Target, a HicB-like antitoxin domain-containing protein from Synergistes jonesii: MNKKDMYAFPAVLTIDHEDNDAVLVSFPDLDNCFADGNDFADALEEAREALGNVLYWMEKDGQPIPEPSDIRTIEVHNDSIKTLVAVDMIEFRRAWDTRSVNRTVTLPAWLDEMAKKEQVNFSQALQQALKNKLGIDQSHTPQMV

Starting design, a 63-residue minibinder: MSIEERMKLYAVPHELDREMRELFRLGVFLFQLENGRLPTEEEADEIFEDALVAAGELARRRQ

The binder's second helix lies across target strands bearing L24, F34 and D36 and reaches the helix bearing E46 and W57. The binder loop that follows meets the target's M58, D61 and Q63. All structures and binding changes here come from computer prediction, and none was measured at the bench. Each variant is compared with the incumbent, the best design so far.

What does R18I do? In binder helix 2, R18 lies against the target's A22, L24 and G37, forms a salt bridge with D36 and hydrogen-bonds to N38.

Prediction: Computed binding goes down, and the variant cannot be placed reliably. Isoleucine can form neither polar bond, which probably explains the loss.

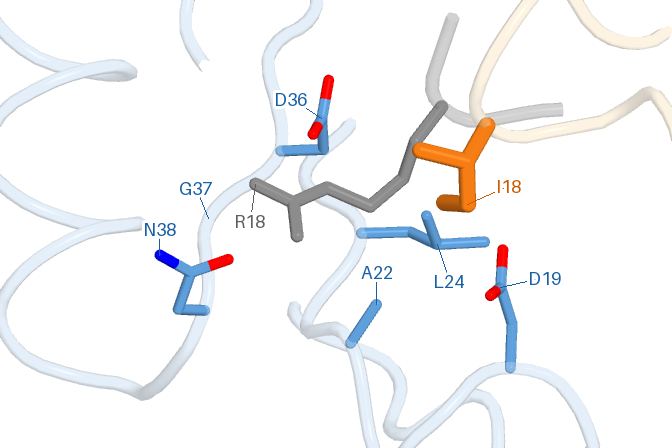
R18I near target L24, D36 and N38, with the old side chain gray, the new one orange and target residues blue. Here and below, any dashes link polar atoms that lie close in one sampled model; the text counts only contacts that most of the models share.

What about R62A, at the end of binder helix 3, where the arginine makes no lasting target contact?

Prediction: Predicted binding is essentially unchanged, and the incumbent stays. Alanine makes no lasting contact either.

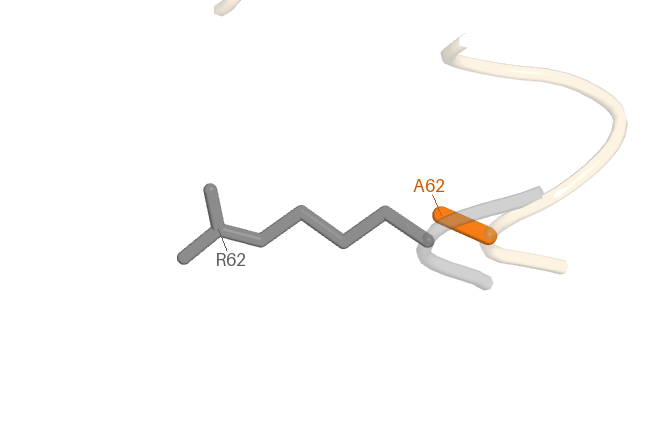
R62A, with the old binder overlaid on the new pose and no target residue close enough to draw.

How does L30A fare? This helix 2 leucine rests on the target's L130.

Prediction: The variant ranks about level and is not kept. The contact disappears and the binder shifts, suggesting that this packing contributes little.

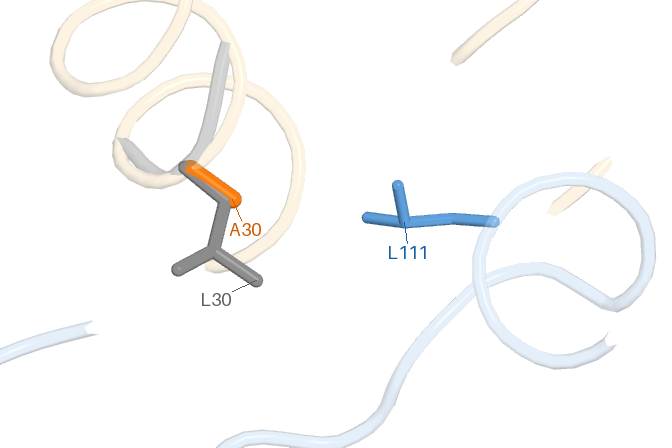
L30A near target L111, with the old binder overlaid on the new pose.

What happens with R21Y, where the helix 2 arginine lies over the target's L24 and F34?

Prediction: Predicted affinity increases, and R21Y is carried forward. Tyrosine touches the same residues, while binder R25 gains a hydrogen bond to the backbone of target E46. An aromatic ring probably suits this nonpolar patch better than a charged group.

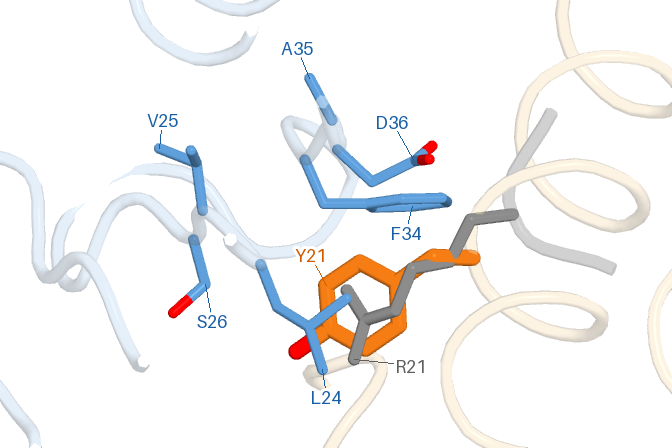
R21Y beside target L24, V25 and F34.

And H14Q? The helix 2 histidine hydrogen-bonds to the target's D16 and E18.

Prediction: This variant comes out behind. Glutamine only grazes E18, and the binder shifts. Binder R25 picks up contact with target A50, but that apparently cannot offset the lost hydrogen bonds.

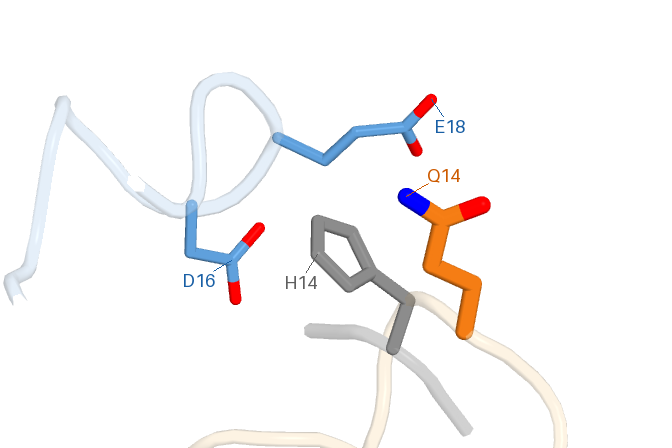
H14Q beside target D16 and E18.

What follows from R25H? In mid-helix 2, R25 rests on the target's F34 and A35 and holds E46 by a salt bridge and a hydrogen bond to its backbone.

Prediction: Computed binding goes down sharply, with no dependable binding arrangement. Histidine, shorter and mostly neutral, probably cannot reproduce the hold on E46.

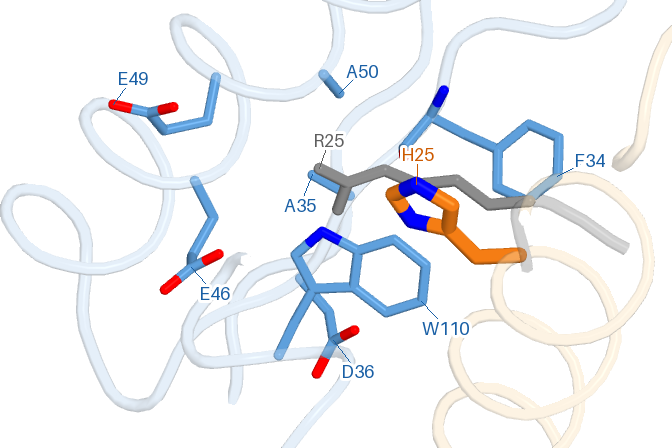
R25H among target F34, A35 and E46.

Does E34A matter, when this helix 2 glutamate has no consistent target contact?

Prediction: The variant ranks lower. Alanine has no consistent contact either, though the binder shifts. The contacts do not explain the loss.

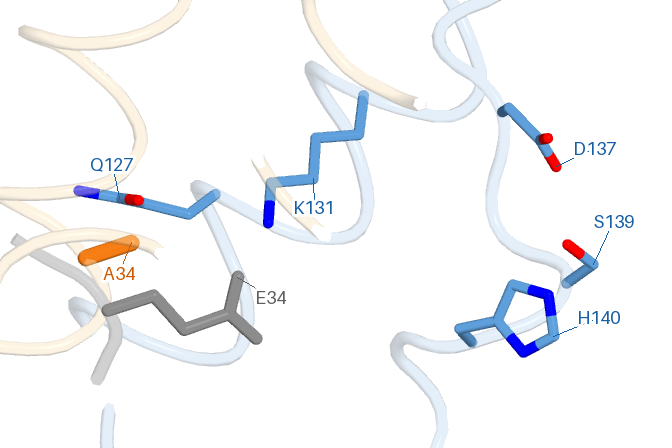
E34A with target Q127, K131 and H140.

What does R18I do with Y21 in place? Here R18 lies against the target's A22 and L24 and bonds to D36, N38 and the G37 backbone.

Prediction: Predicted affinity decreases steeply, and again no reliable placement emerges. The tyrosine apparently cannot compensate for losing this polar network.

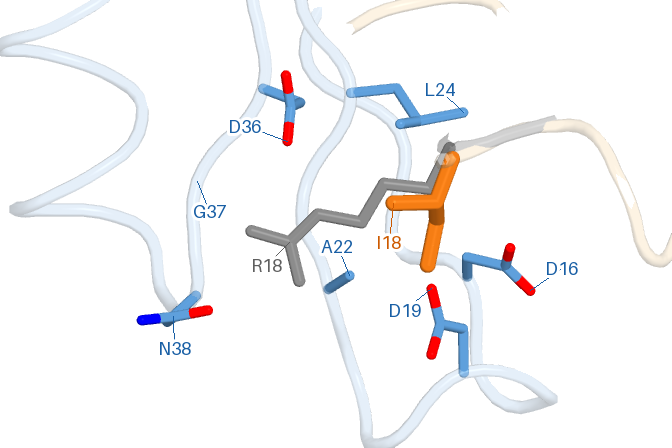
R18I overlaid on the earlier design's pose, near target D36, G37 and N38.

How about Q32M? Late in helix 2, the glutamine leans on the target's W57.

Prediction: Predicted binding is improved, and the mutation is kept. Methionine reaches both V54 and W57, a greasy surface that plausibly prefers it to an amide. The binder also shifts, bringing its R37 to target D61 and its P39 to target N32, although its E41 now nears the like-charged target D31.

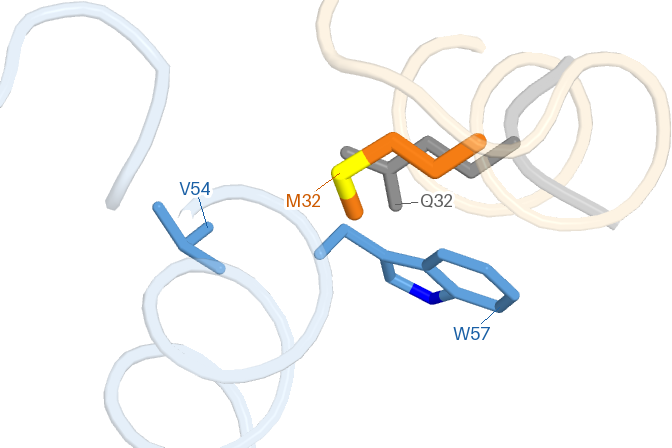
Q32M beside target V54 and W57.

What comes of E22K? This helix 2 glutamate sits against the target's D36, which is also negative.

Prediction: The variant comes out ahead and becomes the incumbent. Lysine stays against D36 and forms a salt bridge, so a likely repulsion becomes an attraction.

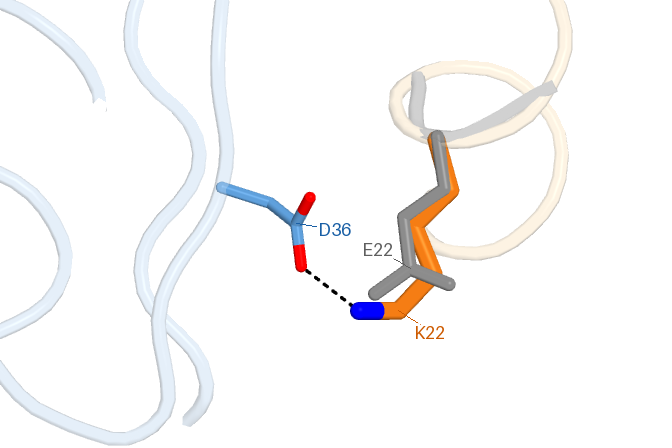
E22K beside target D36.

How does R25H fare in this incumbent, where R25 touches the target's F34 and A35 and still bonds to E46?

Prediction: It ranks far lower. Histidine touches F34 and A50 and hydrogen-bonds to the F34 backbone, but does not engage E46, probably the decisive loss. Binder F29 gains contact with target N53, while binder H14 loses its bond to target E18.

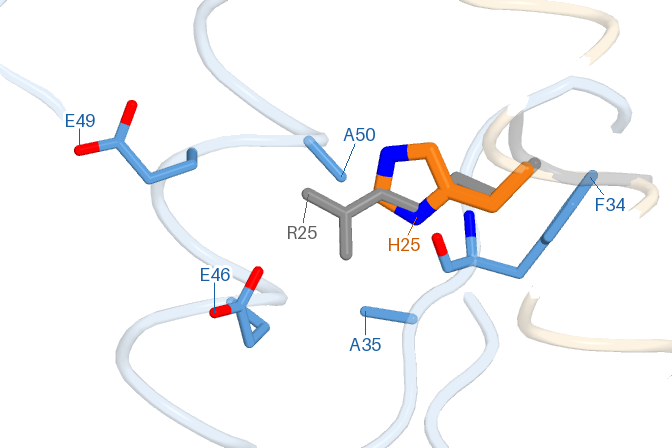
R25H among target F34, E46 and A50.

What about R37Q, in the loop after helix 2, where the arginine rests on the target's D61?

Prediction: Computed binding goes down. Glutamine still touches D61, but binder R25 loses its packing against target E46. A positive charge may be useful beside D61 even without a salt bridge.

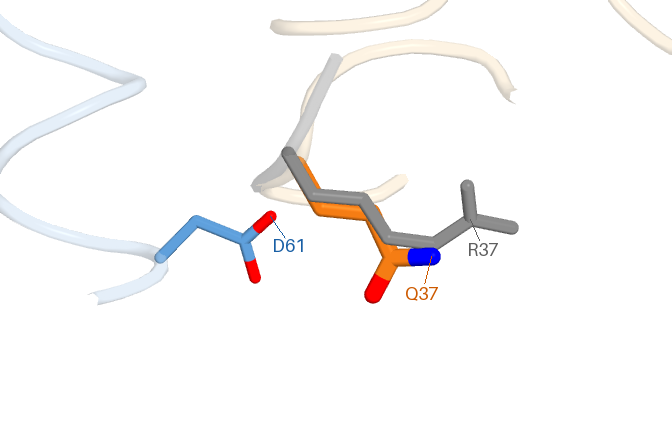
R37Q beside target D61.

What does R25V do, replacing the arginine that spans the target's F34, A35 and E46?

Prediction: Predicted binding is greatly reduced, and the complex cannot be modelled with confidence. Like histidine, valine lacks the reach and firm positive charge that E46 seems to require.

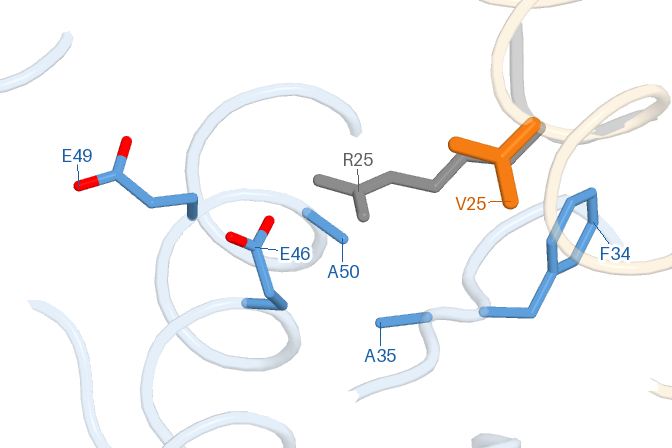
R25V among target F34, A35 and E46.

And L38F? This binder loop leucine nestles against the target's N32 and M58.

Prediction: The variant comes out behind. Phenylalanine adds contacts with V54, W57 and Q63, and its backbone hydrogen-bonds to D61. However, binder R37 leaves target D61 and binder R25 loses its packing on target E46, while binder E41 moves away from target D31. The larger ring may gain its contacts by unsettling others.

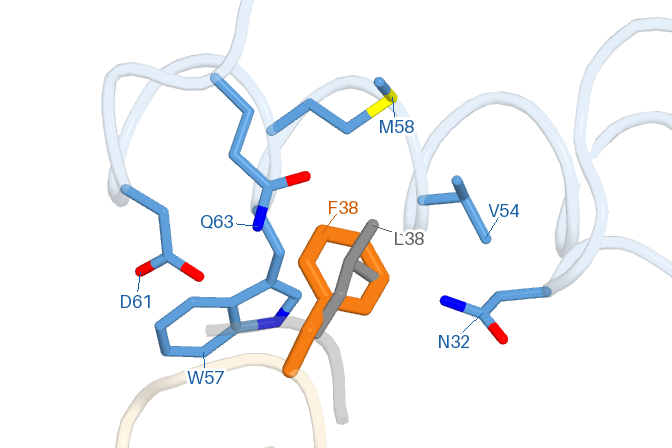
L38F among target N32, V54, W57 and M58.

What happens with F24M, where the helix 2 phenylalanine lies on the target's F34?

Prediction: Predicted affinity increases, and the mutation is carried forward. Methionine keeps the F34 contact, while binder Y21 gains target V25 and binder R25 gains target A50. A flexible nonpolar chain may let the helix settle more closely.

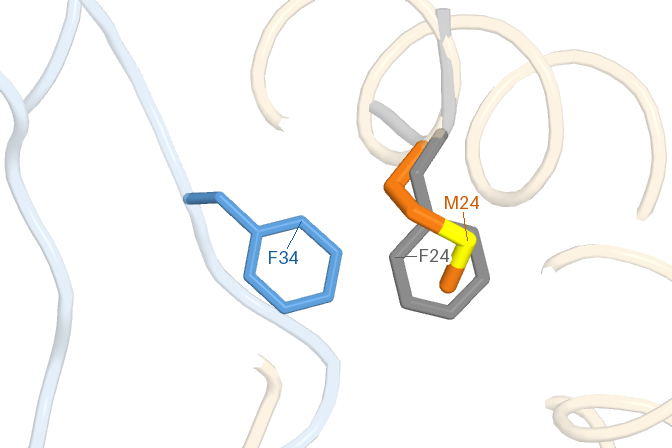
F24M beside target F34.

How does L38N fare, with the loop leucine now touching the target's N32, V54 and M58?

Prediction: It ranks lower. Asparagine hydrogen-bonds to the V54 backbone but gives up the leucine's packing. Binder P39 leaves target N32, though binder M32 gains target N53. Taken with L38F, this suggests a preference for a medium-sized nonpolar side chain.

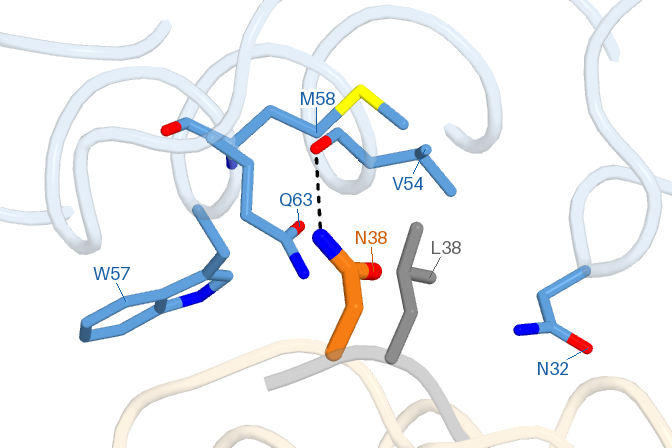
L38N among target N32, V54 and M58.

What comes of M24K, replacing the methionine on the target's F34?

Prediction: Computed binding goes down sharply. Lysine still touches F34, but hydrogen bonds from binder M1, E4 and H14 to target D31, S26 and D16, respectively, are lost, and binder E15 nears the like-charged target E18. A charge probably fits poorly where phenylalanine and methionine offered nonpolar cover.

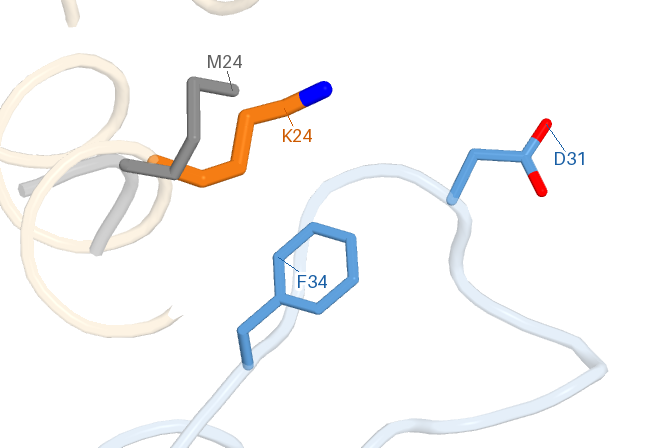
M24K near target D31 and F34.

The best design overall combines R21Y, E22K, F24M and Q32M. It ranks far above the start, and its interface is predicted with confidence.

Final design: MSIEERMKLYAVPHELDREMYKLMRLGVFLFMLENGRLPTEEEADEIFEDALVAAGELARRRQ

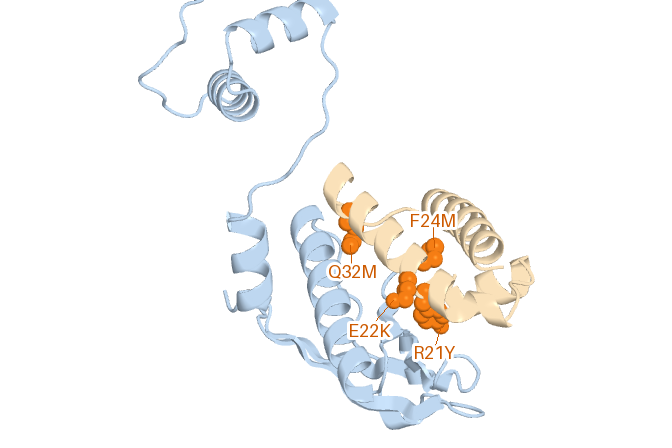
The final complex, with the target pale blue, the binder pale orange and side chains that differ from the start as orange spheres.

What does this target want from a binder? The predictions favor a helix anchored by two arginines, R18 at the target's D36, G37 and N38, and R25 at its E46. They also favor binder H14 bonding to target D16 and E18, and positive side chains at binder positions 22 and 37, facing target D36 and D61. The target's nonpolar patches are best served by uncharged side chains: tyrosine at binder position 21 over L24 and F34, methionine at 24 on F34, methionine at 32 on V54 and W57, and leucine at 38 against M58.

The predictions disfavor shorter, neutral replacements for either anchor, an acid facing target D36, lysine at binder position 24, and a bulky ring or small amide at 38. Binder positions 30 and 62 tolerate alanine, whereas E34 is better retained despite having no consistent contact. Extra contacts alone do not ensure better predicted binding, especially when established ones are lost.